# Fitting a nanobody to the strand and helix of PqqD

The surface this nanobody covers has two parts: a β-strand with backbone groups free to hydrogen-bond, and a neighboring helix with both polar and hydrophobic side chains. It belongs to coenzyme PQQ synthesis protein D (PqqD) from Pedobacter sp. BAL39. Nothing was assayed; all structures and effects on binding are a model's predictions.

Target sequence: MDKIQLSTLIERNPEIMATAIDGEFVMMSIETGKYYGLNNIGSRIWELIEKKSDVTSICHQLTEEYNVIEDECNQQVIELLEQMKAQNIINTY

Starting nanobody: QVQLQESGGGLVQPGGSLRLSCAASGSDTIFNEMGWYRQPPGKQREWVATIDDGLSPNYADSVKGRFAISRDNAKNTVYLQMNDLKPEDTAVYYCNAEKAGLYSWGQGTQVTVSS

Backbone model:
Amino acid sequence: MDKIQLSTLIERNPEIMATAIDGEFVMMSIETGKYYGLNNIGSRIWELIEKKSDVTSICHQLTEEYNVIEDECNQQVIELLEQMKAQNIINTY
Amino acid sequence: QVQLQESGGGLVQPGGSLRLSCAASGSDTIFNEMGWYRQPPGKQREWVATIDDGLSPNYADSVKGRFAISRDNAKNTVYLQMNDLKPEDTAVYYCNAEKAGLYSWGQGTQVTVSS
Repeated sequence: MDKIQLSTLIERNPEIMATAIDGEFVMMSIETGKYYGLNNIGSRIWELIEKKSDVTSICHQLTEEYNVIEDECNQQVIELLEQMKAQNIINTY
Repeated sequence: QVQLQESGGGLVQPGGSLRLSCAASGSDTIFNEMGWYRQPPGKQREWVATIDDGLSPNYADSVKGRFAISRDNAKNTVYLQMNDLKPEDTAVYYCNAEKAGLYSWGQGTQVTVSS
């Protein structure tokens, strides 16, 4: 099952090196040398998945920290995670 | 995986023109934004131009009137037409693309403006 759902577990790919610059992560794949970046919300998600976490927990934490509607938060988080998965930045279970 | 590949760089005399292209492969994704950054020798990477999926361009002040960004969503490609090139435009030019808050970068293409 390739699609990310609320119950999907999200884990950082350990081959991604990341550093924060002005509160936003810049990332590089050690394996490919490619560079990536995350906006403010994406950078917070990266922090939240320091330990393997399900999508529900990520979204719940974000709705407590930001003024977002839960359904929009779920949709936007899943969309970002799908982009990150497509670039092998995260693993999903 | 999305791959961003720049092309069109080279050596050109001051006052000359170059057209850069950047094709995104490995996905049918229409990016929210595509754009160009450059890194001059010994300096930090700087923004040049961006264009959204509605084809609205934005430019850094240093290139307005000389550079034109465009994109072809059907080919998943962004272009940078660079006219009236100056020695200070010498840099490695990087393509980038953004979707959902994730930015991806190309490998860069060298542009050298020298008499």

Numbering is sequential along each chain, not by an antibody scheme. All mutations are in the nanobody, and each mutant is made from and compared with the incumbent, the best design so far.

At the start, CDR3 residues Gly101 and Tyr103 and framework Trp105 pair their backbones with target Asn39, Gly37 and Tyr35, respectively. The nanobody's N-terminus meets target Lys34 and Gln87.

## 1. K99Y + L102T + Y103I

What do these CDR3 mutations do together?

Predicted affinity falls sharply. In the incumbent, Lys99 lies against target Gln83, Leu102 against target Leu38, Gln83, Met84 and Ile89, and Tyr103 along target Gly37 to Asn39. The mutant cannot be placed reliably, but a small, polar threonine plausibly suits leucine's largely hydrophobic site poorly.

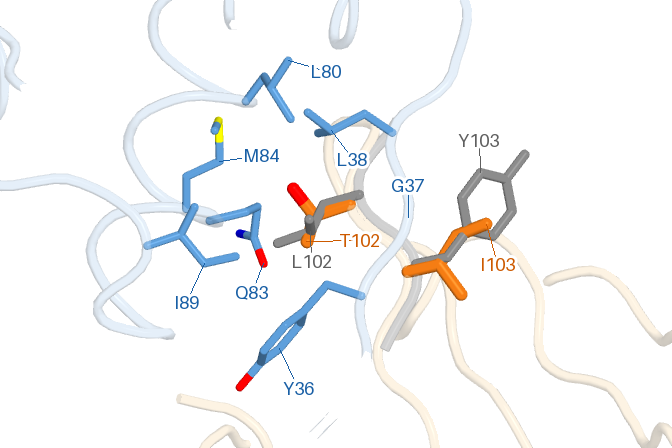
L102T + Y103I overlaid on the incumbent's pose near target Leu38, Met84 and Ile89, with old side chains gray, new ones orange and target residues blue. Here and below, any dashes link polar atoms that lie close in one sampled model; a bond that most other predictions lack is treated as absent in the text.

## 2. G101R + L102R + Y103R

How does a run of arginines in CDR3 fare?

It is expected to hurt greatly, and no dependable pose emerges. Long, charged side chains replace both the hydrophobic Leu102 and its strand-pairing neighbors. Crowding and the cost of burying charge are possible causes.

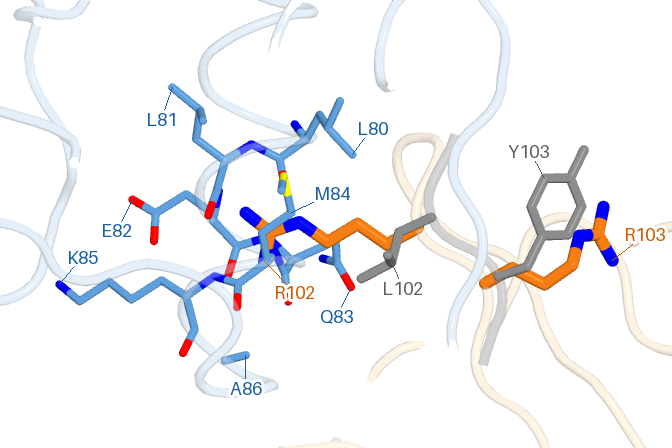
L102R + Y103R overlaid on the incumbent's pose beside target Leu80, Gln83 and Met84.

## 3. T29I + K99R + L102I

What if a CDR1 mutation accompanies conservative swaps in CDR3?

The mutant is much less likely to bind, by the model, which finds no convincing placement. Thr29 only grazes target Gln83 in the incumbent, and arginine keeps the charge of Lys99. Isoleucine stays hydrophobic but branches nearer the backbone than leucine, so shape may matter at 102.

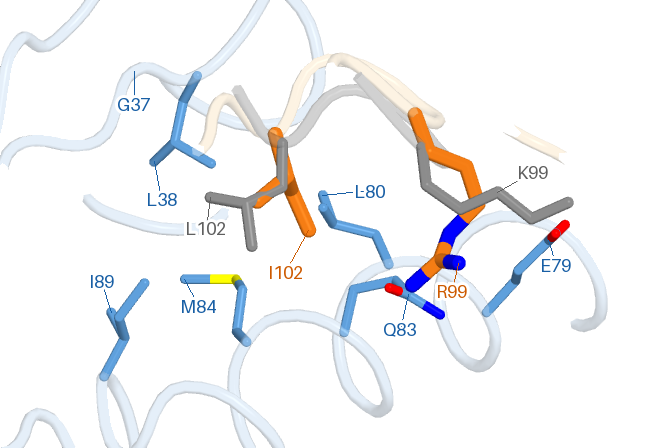
L102I + K99R overlaid on the incumbent's pose near target Leu38, Glu79 and Gln83.

## 4. L102T + Y103I

What does this pair do with Lys99 left in place?

It is computed to be strongly unfavorable, again with an uncertain pose, so mutant 1 did not need K99Y to fail. The leucine facing target Met84 and the ring along target Leu38 are removed together, and their effects cannot be separated.

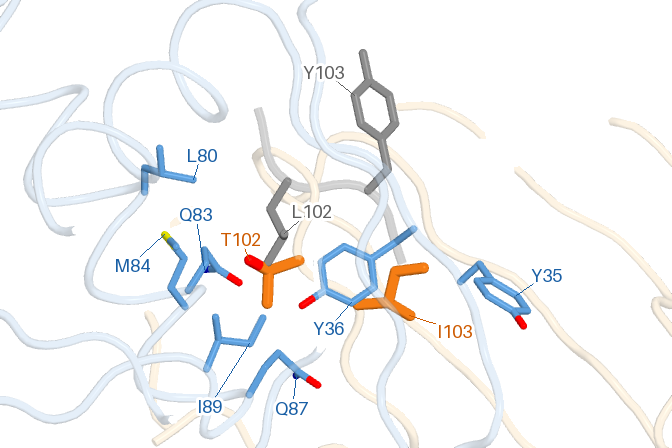
L102T + Y103I with target Tyr36, Met84 and Ile89.

## 5. K99R + Y103T

What follows from arginine at 99 and threonine at 103?

Predicted affinity rises, and this becomes the incumbent. Arg99 still rests on target Gln83 and adds a salt bridge to target Glu79. Thr103 gives up the ring's packing on target Leu38 and Asn39 but keeps the backbone bond to target Gly37, consistent with threonine's preference for strands. Ser104 also gains a hydrogen bond to target Gln87.

Either mutation could supply the gain. Since Arg99 is tolerated here, suspicion in mutant 3 shifts toward L102I or T29I.

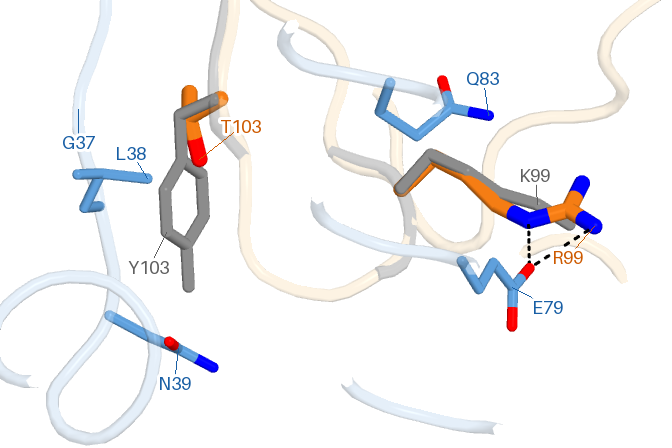
K99R + Y103T with target Gly37, Glu79 and Gln83.

## 6. A100Y + G101F + S104N

How does CDR3 respond to added aromatic rings and an amide?

The combination is expected to hurt badly. In the incumbent, Ala100 touches target Glu79 and Leu80, Gly101 pairs with target Asn39, and Ser104 meets target Tyr36 and Gln87. The mutant has no trustworthy pose, perhaps because the rings crowd the helix.

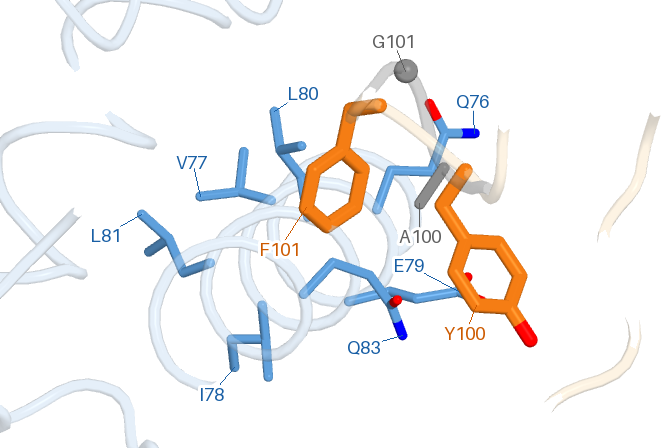
A100Y + G101F overlaid on the incumbent's pose beside target Gln76, Glu79 and Leu80.

## 7. S56R + S104Y

What happens when a CDR2 serine becomes arginine and a CDR3 serine becomes tyrosine?

By the model, binding is more likely, and both mutations are carried forward. Tyr104 keeps serine's contact with target Tyr36, packs against target Gln87 and hydrogen-bonds to target Gln83 instead of Gln87. Backbone hydrogen bonds appear from Val2 to target Lys34 and Gln87 and from Arg99 to target Gln83, while Ala100 leaves target Leu80.

Position 56 makes no lasting contact in either form. A tyrosine spanning strand and helix is therefore the likelier cause, though it is not tested alone.

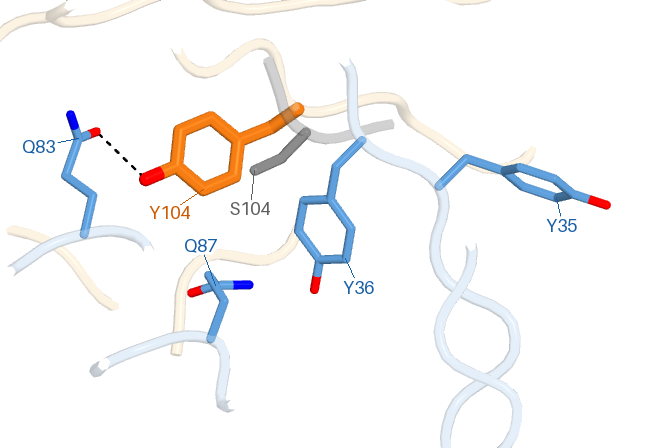
S104Y with target Tyr36, Gln83 and Gln87.

## 8. G101S + L102Y + Y104N

What if tyrosine moves from 104 to 102, with serine beside it?

Predicted affinity falls steeply, and the pose is unresolved. Leu102, now against target Tyr36, Gln83 and Ile89, gives way to a ring that may not fit. Asparagine is probably too short to replace Tyr104.

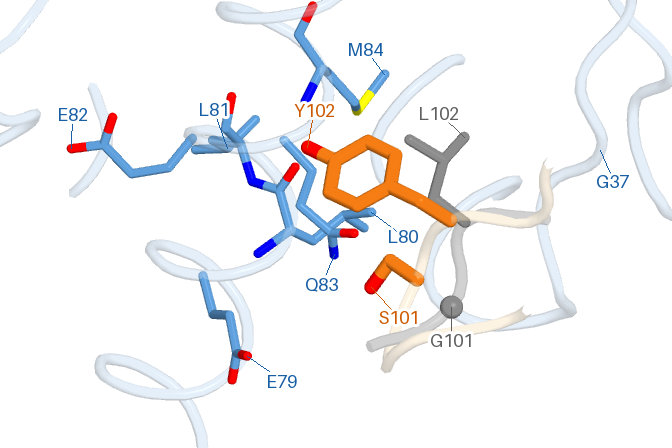
G101S + L102Y overlaid on the incumbent's pose near target Leu80, Gln83 and Met84.

## 9. G101M + Y104Q

How do flexible side chains do at 101 and 104?

They are computed to be highly unfavorable. Met101 keeps the backbone bond to target Asn39 and adds packing on target Asn39, Ile41, Gly42, Gln76 and Leu80. Gln104 still touches target Tyr36 and Gln87 but lacks the hydrogen bond to target Gln83. Also lost are the backbone bonds from Val2 to target Gln87 and Arg99 to target Gln83, and Trp105's packing on target Tyr36. The added packing apparently does not compensate.

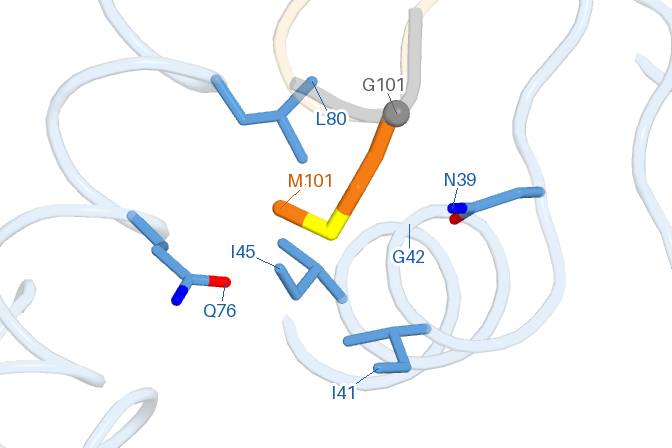
G101M with target Asn39, Ile41, Gln76 and Leu80.

## 10. L102D + T103R

What is the effect of adjacent opposite charges in CDR3?

The model makes binding far less likely and settles on no clear pose. Aspartate would put a charge where leucine meets target Tyr36 and Ile89, probably at a high cost in lost hydration. Arginine also replaces the compact threonine against target Gly37.

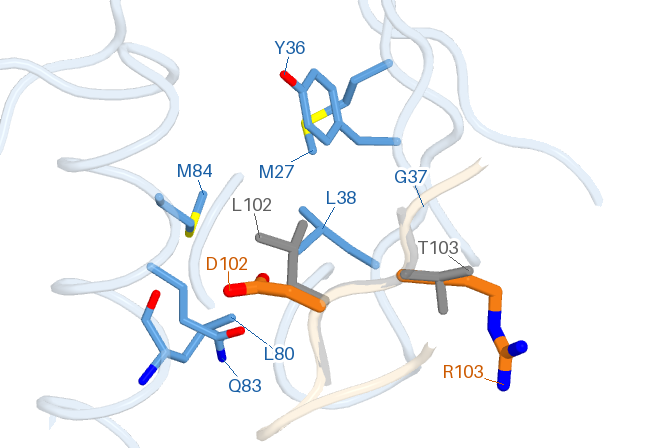
L102D + T103R overlaid on the incumbent's pose near target Tyr36, Gly37 and Leu38.

## 11. L102W + Y104Q

What about tryptophan at 102 with glutamine at 104?

This is expected to hurt severely, and the model cannot dock it with confidence. Tryptophan is hydrophobic but may be too bulky for leucine's place beside target Ile89. Y104Q, also present in mutant 9, may share the blame.

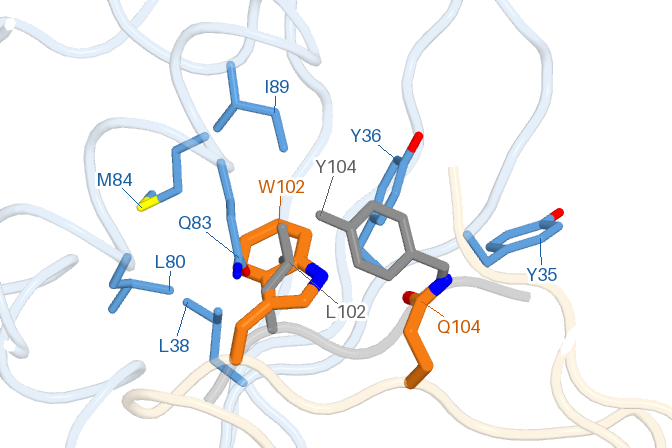
L102W + Y104Q with target Tyr36, Met84 and Ile89.

## 12. L102H + Y104D

How do histidine and aspartate fare at the same positions?

Predicted affinity falls a long way, with no reliable pose to inspect. Both original side chains lie against target Tyr36, and these more polar replacements presumably cover its ring poorly.

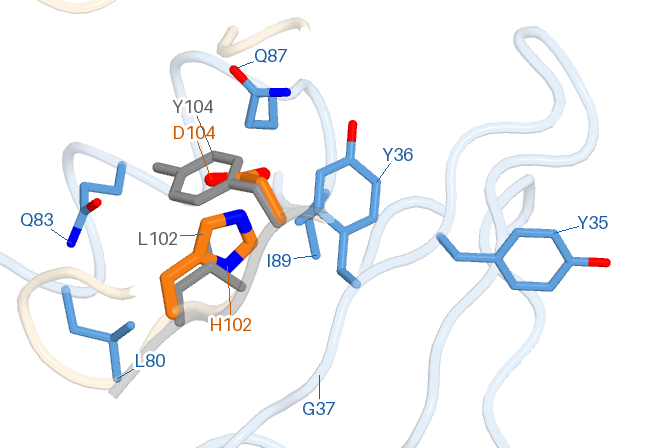
L102H + Y104D overlaid on the incumbent's pose near target Tyr36, Gln87 and Ile89.

## 13. R99V + Y104S

What if 99 becomes valine and 104 returns to serine?

The pair is computed to be unfavorable. Val99 still touches target Gln83 but loses the backbone bond to it and, being uncharged, the salt bridge to target Glu79. Ser104 reaches only target Tyr36, giving up tyrosine's contacts with target Gln83 and Gln87. Both mutations seem to loosen the hold on the helix.

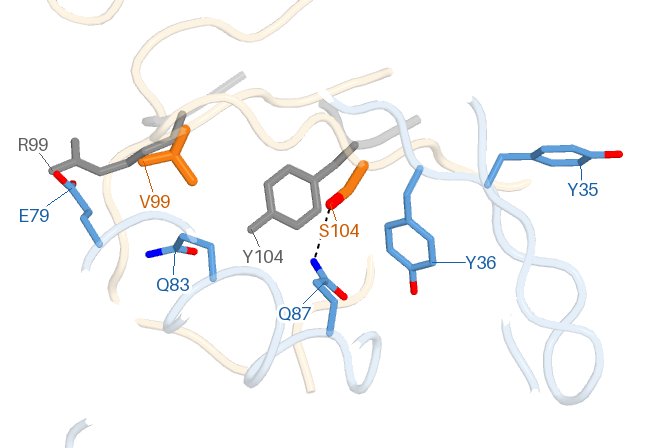
R99V + Y104S with target Tyr36, Glu79 and Gln83.

## 14. N32D + T103Y + Y104S

What comes of restoring the starting residues at 103 and 104 alongside a CDR1 aspartate?

Binding becomes much less likely, by the model. Tyr103 regains packing on target Leu38 and Asn39, but Ser104 only brushes target Tyr35 and Tyr36. Trp105 loses its backbone bond to target Tyr35, suggesting that the strand pairing frays. Position 32 has no stable contact before or after.

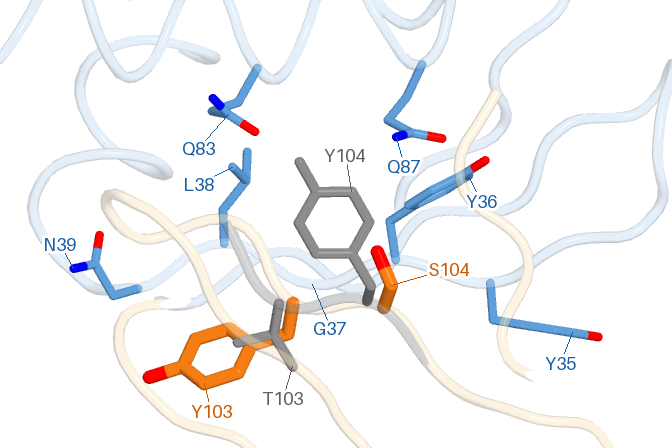
T103Y + Y104S along target Tyr35 to Asn39.

## 15. T29K + N32D + A100N

What do charges in CDR1 and an asparagine in CDR3 do?

They are expected to help, and the mutant becomes the incumbent. Where Ala100 touched target Glu79, Asn100 packs against target Leu80 and hydrogen-bonds to target Gln83 and the backbone of target Gln76. Val2 loses its bond to target Lys34.

A small amide that can donate and accept hydrogen bonds seems well matched to this helix. Positions 29 and 32 make no persistent contact, although their charges may contribute indirectly.

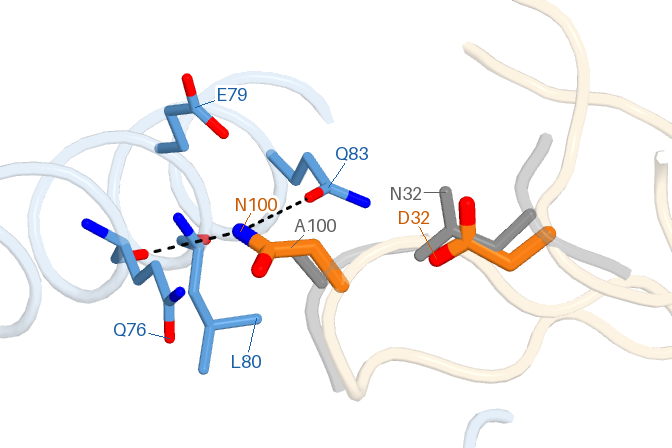
A100N + N32D with target Gln76, Leu80 and Gln83.

## 16. R99S + G101I + Y104V

How does CDR3 take a serine and β-branched hydrophobic residues?

Predicted affinity falls heavily, and the placement is uncertain. The mutations shorten Arg99 and Tyr104, both of which engage target Gln83. Isoleucine may also restrict the backbone where Gly101 pairs with target Asn39.

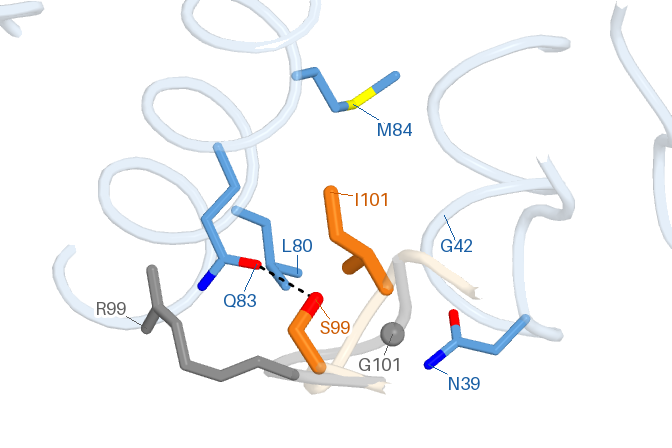
R99S + G101I with target Asn39, Leu80 and Gln83.

## 17. R99K + Y104I

What if 99 returns to lysine and 104 becomes isoleucine?

The result is computed to be very unfavorable. Lys99 keeps arginine's contacts with target Gln83, and Ile104 still lies against target Tyr36 and Gln87. However, isoleucine cannot supply tyrosine's hydrogen bond to target Gln83, and Asn100 loses its bond to target Gln76. Packing alone appears insufficient at 104.

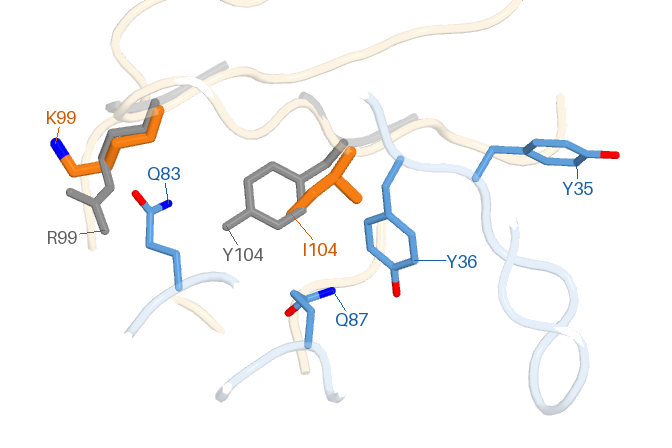
R99K + Y104I with target Tyr36, Gln83 and Gln87.

## 18. D53K + Y104S

What does a CDR2 charge reversal do with serine at 104?

It is expected to hurt substantially. Neither residue at 53 holds a target contact. Ser104 hydrogen-bonds to target Gln87 but loses tyrosine's packing and its bond to target Gln83. Leu102 also leaves target Tyr36, and Gln1 loses its bond to target Lys34, hinting that Tyr104 supports surrounding contacts.

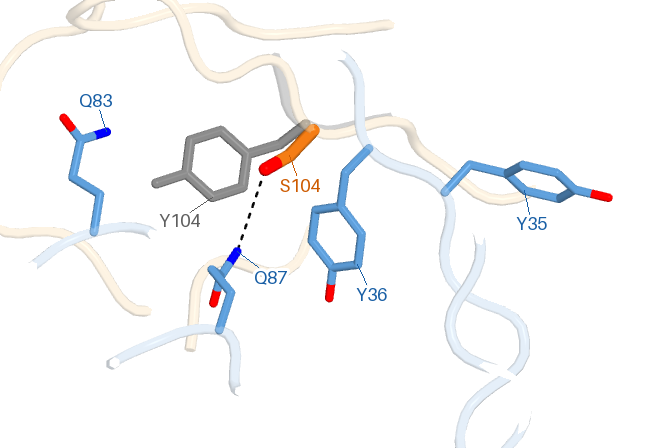
Y104S with target Tyr36, Gln83 and Gln87.

## 19. G101P + Y104F

What happens with proline at 101 and phenylalanine at 104?

This mutant is far less likely to bind, by the model. Pro101 retains the backbone bond to target Asn39 and adds packing on target Gly42, Leu80, Gln83 and Met84, while Glu98 and Asn100 gain bonds to target Asn39. Phe104 packs like tyrosine but has no hydroxyl for target Gln83, and the N-terminus loses contacts with target Lys34 and Gln87. Proline's rigidity, the missing hydroxyl or both could be responsible.

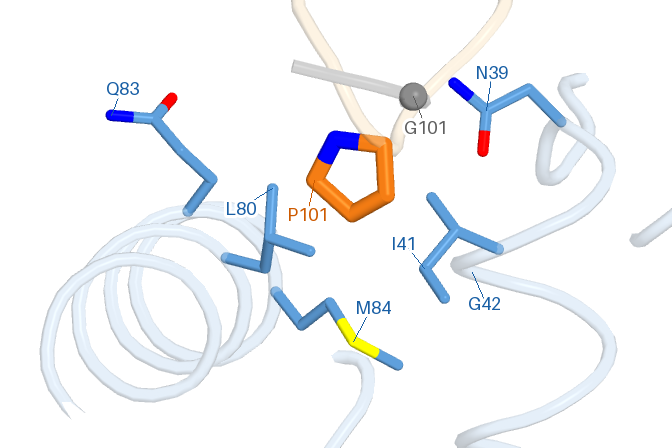
G101P with target Asn39, Gly42, Leu80 and Met84.

## The resulting design

Mutant 15 is the best overall, with predicted binding far better than the start. It carries T29K + N32D + S56R + K99R + A100N + Y103T + S104Y, and its interface is modelled with confidence.

Final nanobody: QVQLQESGGGLVQPGGSLRLSCAASGSDKIFDEMGWYRQPPGKQREWVATIDDGLRPNYADSVKGRFAISRDNAKNTVYLQMNDLKPEDTAVYYCNAERNGLTYWGQGTQVTVSS

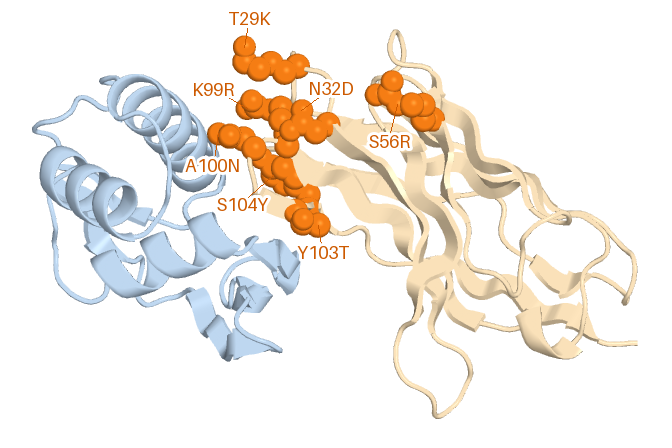
The final complex, with the target pale blue, the nanobody pale orange and side chains that differ from the start as orange spheres.

## What PqqD wants from a binder

The predictions favor a backbone that pairs with target Asn39, Gly37 and Tyr35 through binder positions 101, 103 and 105. Threonine suffices at 103, and Trp105 covers target Tyr35 and Tyr36. They also favor flexible glycine at 101 and hydrophobic leucine at 102. Every mutant replacing either fares much worse, although each carries other mutations too.

Toward the helix, the predictions favor residues that both pack and hydrogen-bond: arginine at 99, asparagine at 100 and tyrosine at 104, all converging on target Gln83. Arg99's earlier salt bridge is absent from the final model, so it may be dispensable. The mutations at 29, 32 and 56 have no demonstrated role.

By the model, the things to avoid are a side chain at 101, a change of polarity or shape at 102, and the loss of tyrosine's ring or hydroxyl at 104, even when a mutant gains packing elsewhere.